The target is the bacterial small ribosomal subunit protein bS16.

Target sequence: MAVKIRLTRMGAKKAPFYRIVATDSRKARDGMYIEQIGYYDPTKEPALVNIDAEIAKKWLNNGAQPTETVRNLFKANGIIEK

Starting nanobody, numbered sequentially along the chain: QVQLVESGGGLVQTGDSLRLSCAASGRGVRIYDMGWFRQAPGKERELVAAITGYPIYAYYADFAKGRFTISRDNAKNMLYLRMSSLKPEDTAVYYCAASTRPLPLGSDYGYDYWGQGTQVTVSS

Co-folded model of the target and the binder:
């Protein structure tokens, strides 16, 4: 069963703020999530990114599939090799 | 398992302020989100405010915006609700709630643990 790693929106429409979460691929986007991996605030300069590397690598090692946006964040922040 | 204990309720006058506290205790369980709910007699329980633990991000129901402030102290495992400009309509039992999973923004479901509630009564 595939777990996905994706962003879930927390902030207002013009002030986005995201959690990075592990979720069951069968669940709706608005459903409960498994675990928080980090957060991402693109409104800061530079963008504020916090990733718990141990949790992120645990899910990746277990076969979790990051979305394209999350994969790019992981690459830029040293979680995944380029 | 988590135990939640609310305090700070009481009888106050219209326009007064109150601060509710919630002490969380327990072991082996990560708490992600916490919230305050209220239930007036004859009405459904409703979300007042919610707060994430890391980073701190607060969400408020429309009736609470501008009057209520939720905060938490992760080091002490405390949740607070500062209520100002209280109105008779705010009379209710206020409940502390906690979730061991991250919840969607503004969720009124998914909270695993609940306190016993503290009564707030606002007289006219």
């Amino acid at each position: 069963m595939a777990v996905k790693i994706r962003l879930t929106r927390m902030g207002a429409k013009k002030a986005p703020f995201y959690r990075i979460v592990a979720t069951d691929s069968r669940k709706a986007r608005d459903g409960m999530y498994i675990e928080q991996i980090g957060y991402y605030d693109p409104t800061k300069e530079p963008a504020l990114v916090n990733i718990d590397a141990e949790i992120a690598k645990k899910w990746l090692n277990n076969g979790a599939q990051p979305t394209e946006t999350v994969r790019n964040l992981f690459k830029a922040n040293g979680i995944i090799e380029k | 398992q988590v135990q939640l204990v609310e305090s700070g309720g009481g009888l106050v006058q219209t326009g007064d302020s109150l601060r509710l506290s919630c002490a969380a205790s327990g072991r082996g369980v990560r708490i992600y989100d916490m919230g305050w709910f209220r239930q007036a007699p004859g009405k459904e329980r409703e979300l007042v405010a919610a707060i994430t633990g890391y980073p701190i991000y607060a969400y408020y129901a429309d009736f609470a915006k501008g009057r209520f402030t939720i905060s938490r102290d992760n080091a002490k495992n405390m949740l607070y609700l500062r209520m100002s400009s209280l109105k008779p309509e705010d009379t209710a039992v206020y409940y502390c709630a906690a979730s061991t999973r991250p919840l969607p923004l503004g969720s009124d479901y998914g909270y695993d643990y609940w306190g016993q509630g503290t009564q707030v009564t606002v007289s006219s």

All structures here, and all gains, losses and neutral effects, are computed rather than measured.

The first round makes R101W in the binder's CDR3, where the arginine rests against target M32. The modelled interaction gets weaker. The variant has no reliable pose, so we can only suspect that a rigid indole fits this spot less well than a flexible, charged side chain.

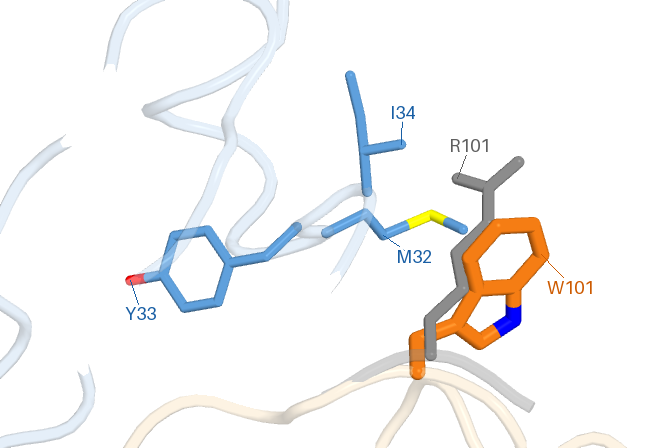
R101W near target M32, Y33 and I34, with the old side chain gray, the new one orange and target residues blue. These views use one predicted model apiece and draw its polar contacts as dashes; the description keeps to bonds found in a majority of the models.

Next door, P102R replaces a proline nestled among target R19, V21, Y33, E35 and Q36. This is predicted to be deleterious, and the binder cannot be placed with confidence. Arginine may be too long for the site, and it would bring a positive charge close to R19.

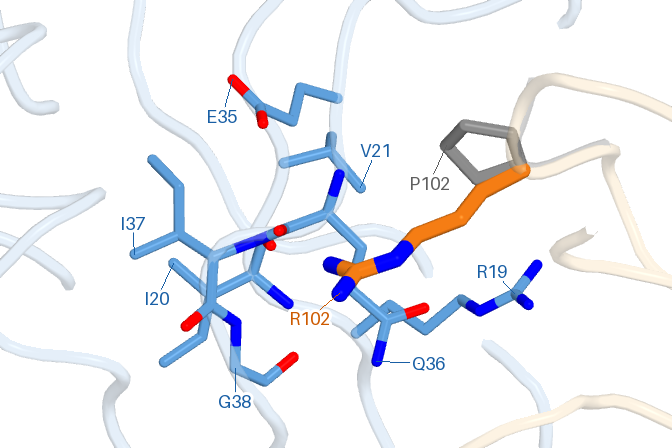
P102R laid onto the earlier pose, near target R19, V21, E35 and Q36.

Y57H and L105I come together. Binder Y57, in CDR2, lies against target M10, G11 and F17, while L105, in CDR3, also touches M10. The predicted effect is neutral, and the starting design remains the current lead. H57 keeps M10 and F17, gives up G11 and hydrogen-bonds to the M10 backbone, while I105 still meets M10. Both changes may be tolerated, or they may offset each other.

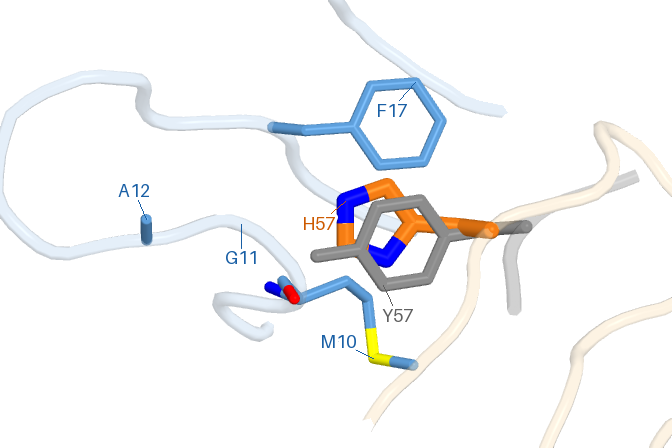
Y57H with target M10, G11, A12 and F17.

In CDR1, Y32F and D33N alter a tyrosine that leans on target Q36 and an aspartate that forms a salt bridge with target R19. The pair weakens the modelled interaction and leaves no trustworthy pose. Losing the charge opposite R19 is a plausible cause, but the tyrosine hydroxyl disappears at the same time.

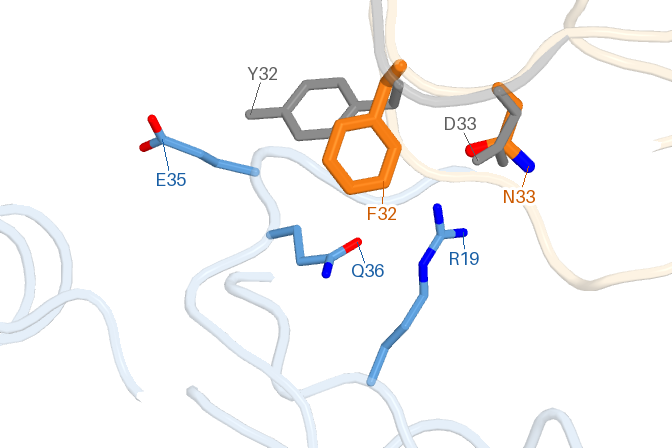
Y32F and D33N laid onto the earlier pose, near target R19, E35 and Q36.

P102Y returns to the proline sitting over target V21 and its neighbours. Tyrosine is predicted to be deleterious, with the binder's placement uncertain. Since charged and aromatic replacements both do poorly, the site probably favors proline's compactness, its restraint on the loop, or both.

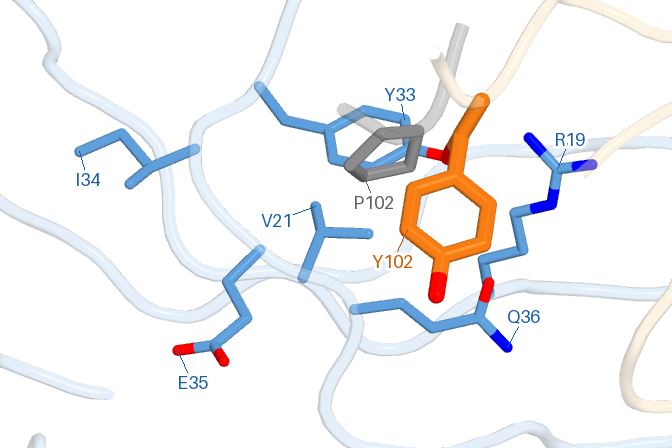
P102Y among target R19, V21, Y33, E35 and Q36.

The next round combines D33E, at the salt bridge to target R19, with Y57M, at the ring that covers target M10, G11 and F17. Again the modelled interaction gets weaker, without a dependable pose. Glutamate keeps the charge but reaches farther, and methionine lacks a flat face to offer F17. Either could be responsible.

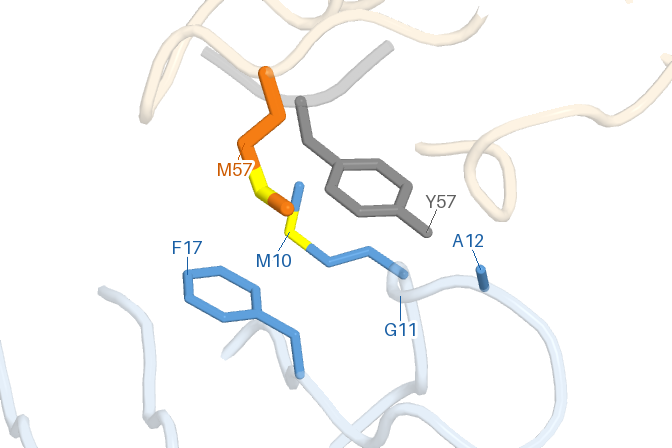
Y57M beside target M10, G11, A12 and F17.

Y32D swaps the binder's ring against target Q36 for a short acid. The prediction is deleterious, and no convincing complex emerges. Aspartate would probably cover less of Q36, and it may be repelled by nearby target E35.

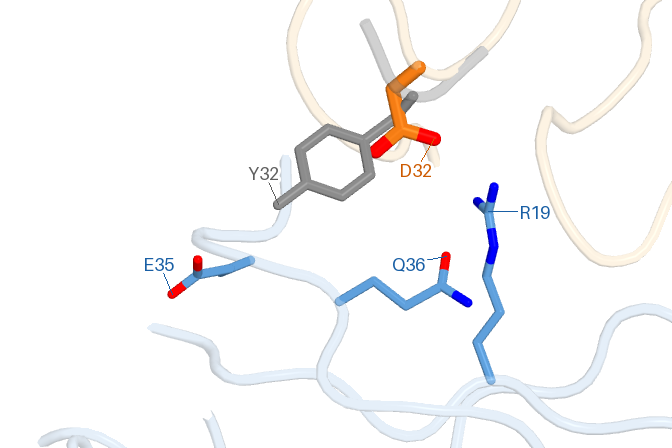
Y32D near target R19, E35 and Q36.

L105F puts an aromatic ring in place of the leucine on target M10. The modelled interaction gets stronger, and this becomes the current lead. F105 keeps the M10 contact, and binder R101 now also reaches target Y33. Methionine side chains often sit well against aromatic faces, which may account for the gain.

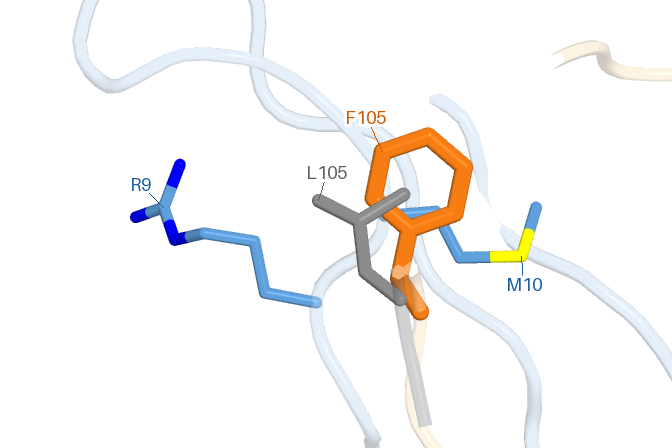
L105F with target R9 and M10.

T52S and F105M then change a CDR2 threonine that only grazes target M10 and R19, along with the phenylalanine on M10. Together they are predicted to be deleterious. S52 remains just as peripheral and M105 still touches M10, but binder R101 loses target Y33. Removing the ring is a reasonable suspect, although the serine's contribution cannot be separated out.

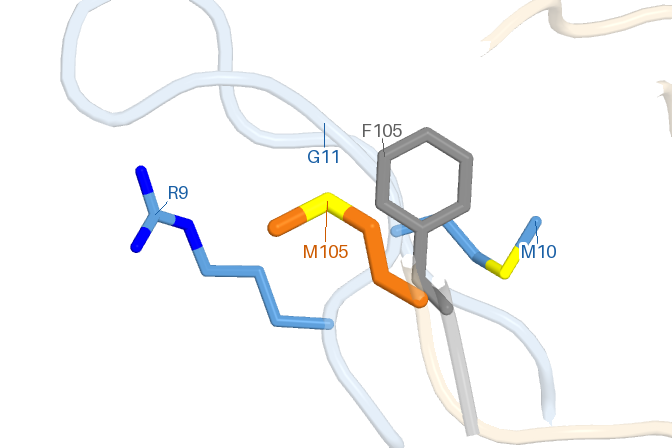
F105M with target R9, M10 and G11.

Y54W enlarges a CDR2 tyrosine that lies on target Y39, hydrogen-bonds to N50 and uses its backbone to bond to Q36. The modelled interaction gets much stronger, and W54 joins F105 in the current lead. The bond to N50 goes, but the backbone bond stays, and the indole spreads across Q36, I37, G38, Y39, N50 and D52. Glycine has no side chain, so G38 likely leaves a shallow surface that a broad ring can fill.

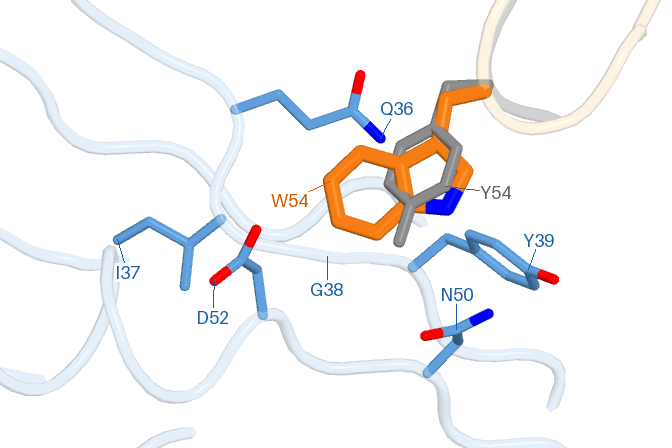
Y54W against target Q36, I37, G38, Y39, N50 and D52.

F105Y adds a hydroxyl to the binder's ring on target M10. This is predicted to be neutral, so phenylalanine stays for now. Y105 touches G11 as well as M10, but the small extra contact apparently adds little.

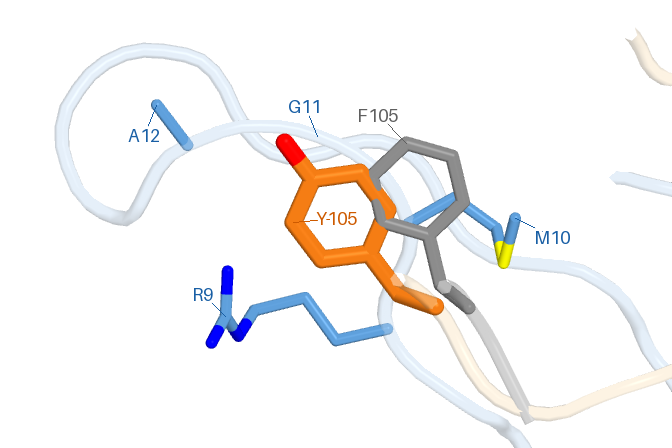
F105Y with target R9, M10, G11 and A12.

W54M puts a flexible chain where the indole covers target Q36 through Y39, plus N50 and D52. The modelled interaction weakens, and tryptophan is retained. M54 keeps the backbone bond to Q36 but packs only against Y39, and binder Y32 loses a contact with target E35. Hydrophobicity alone seems insufficient here without a wide, flat surface.

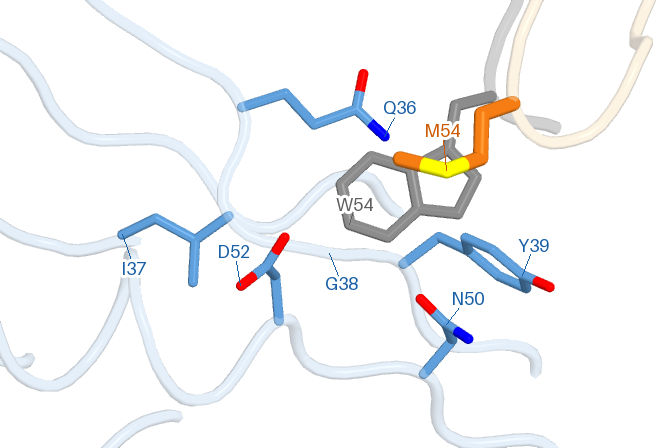
W54M with target Q36, I37, G38, Y39, N50 and D52.

L103Y is now paired with F105Y in CDR3. The leucine's backbone hydrogen-bonds to target R19, and the phenylalanine sits on target M10. The combination is predicted to be beneficial, and both tyrosines enter the current lead. Y103 keeps the R19 bond and adds packing against target D30, while Y105 stays on M10 and forms a backbone-to-backbone hydrogen bond with target R9.

The rest of the interface adjusts too. Binder R30 bonds to the backbone of target Q36, and binder Y59 touches target G11 and bonds to its backbone. Binder Y32, Y57 and R101 let go of target E35, M10 and M32, respectively. Because F105Y alone made little difference, the gain probably comes from Y103 or from the two rings together.

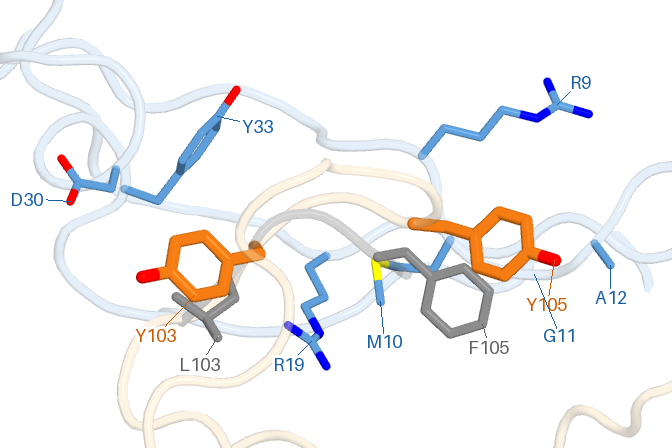
L103Y and F105Y with target R9, M10, G11, R19 and D30.

R30L replaces the CDR1 arginine that now hydrogen-bonds to the backbone of target Q36. It is predicted to be strongly deleterious, with no reliable pose. A leucine side chain cannot donate that bond, and it also gives up any attraction to nearby target E35.

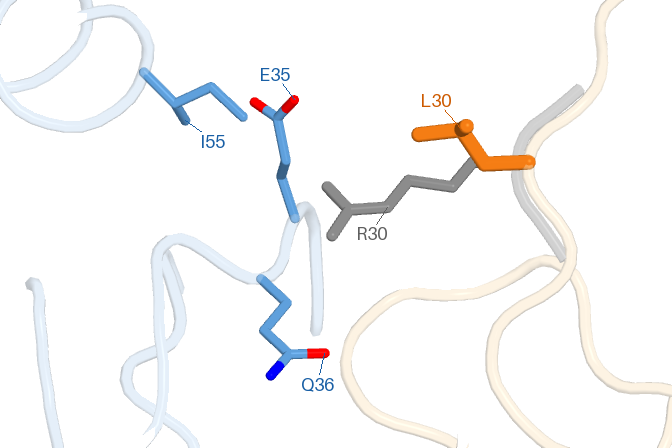
R30L laid onto the earlier pose, near target E35, Q36 and I55.

R30S places a small polar residue at the same contact with the Q36 backbone. The modelled interaction gets much weaker, and the pose is again uncertain. Taken with the leucine result, this suggests that the position needs arginine's reach, charge or hydrogen bonding, and that a short hydroxyl is no substitute.

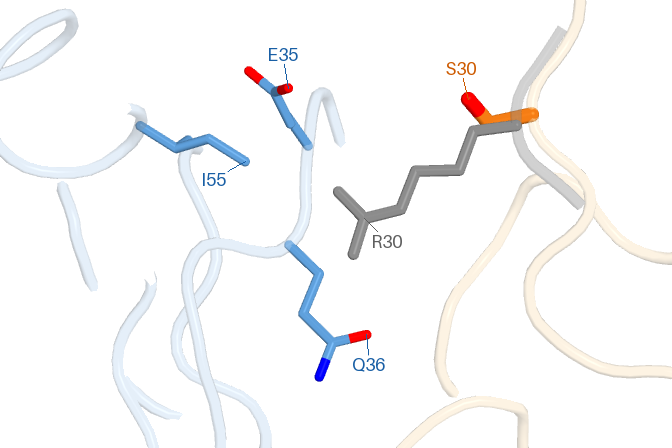
R30S laid onto the earlier pose, near target E35, Q36 and I55.

Y105I removes the ring that lies on target M10, at the residue whose backbone pairs with target R9. The change is predicted to be deleterious. I105 still touches M10, but the R9 bond is lost, as are binder R30's bond to Q36 and binder Y59's contacts with G11. Binder Y57 gains packing and a hydrogen bond at M10, and P102 picks up Q36, without making up the difference. The ring may help seat the whole binder, consistent with phenylalanine's earlier advantage over leucine.

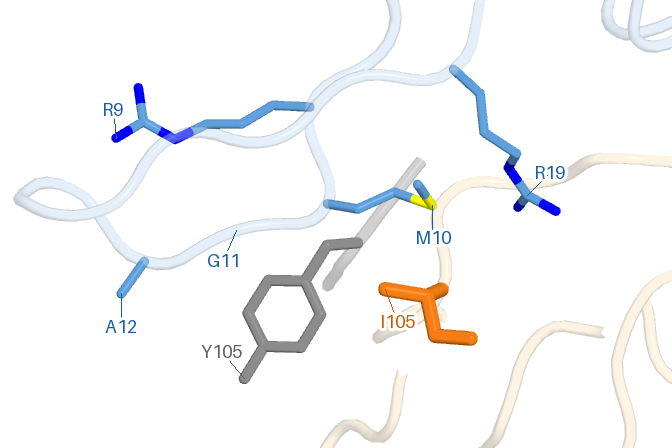
Y105I with target R9, M10, G11, A12 and R19.

P55L and P104Y replace two binder prolines, the first against target F17 and Y39, the second against target T8 and Y33. The modelled interaction becomes far weaker, and no credible pose is found. Both mutations add bulk and free the backbone, so crowding or a change in loop shape could be the cause, at either site.

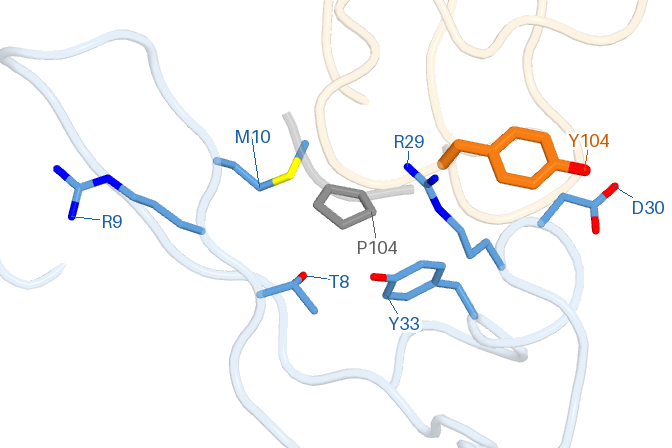
P104Y laid onto the earlier pose, near target T8, R9, M10 and Y33.

The best design overall carries Y54W, L103Y and L105Y. Its predicted interaction is much stronger than that of the starting nanobody, and its interface is modelled with confidence.

Final sequence: QVQLVESGGGLVQTGDSLRLSCAASGRGVRIYDMGWFRQAPGKERELVAAITGWPIYAYYADFAKGRFTISRDNAKNMLYLRMSSLKPEDTAVYYCAASTRPYPYGSDYGYDYWGQGTQVTVSS

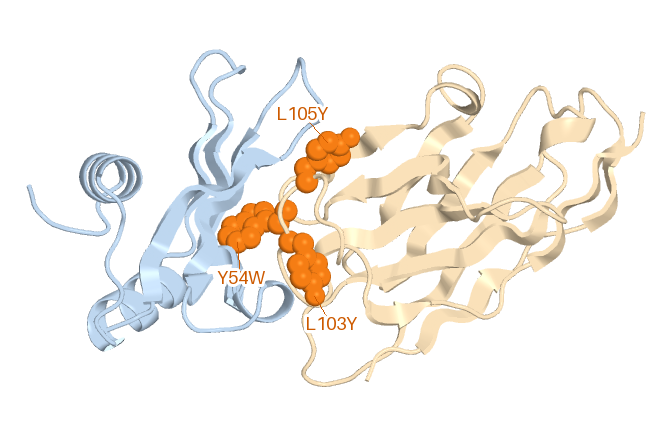
The final complex, with the target pale blue, the binder pale orange and side chains that differ from the start as orange spheres.

For this target, the predictions favor broad aromatic side chains supported by hydrogen bonds involving the backbone. Binder position 54 does best with tryptophan, spread over target Q36 to Y39, N50 and D52. Position 105 prefers phenylalanine or tyrosine against target M10. Tyrosine at 103, in company with Y105, adds contact with target D30 while its backbone holds R19.

Around these rings, the models favor keeping binder R30 for its bond to the Q36 backbone, Y32 against Q36, and R101, which ends up bonded to the backbones of target D30 and Y33. Compact P102 suits the surface around target V21. Binder D33, opposite target R19, and the prolines at 55 and 104 also look worth keeping, although they were changed only in pairs. The substitutions to avoid, as computed, are methionine at 54, aliphatic side chains at 105, bulky ones at 102, tryptophan at 101, aspartate at 32, and leucine or serine at 30.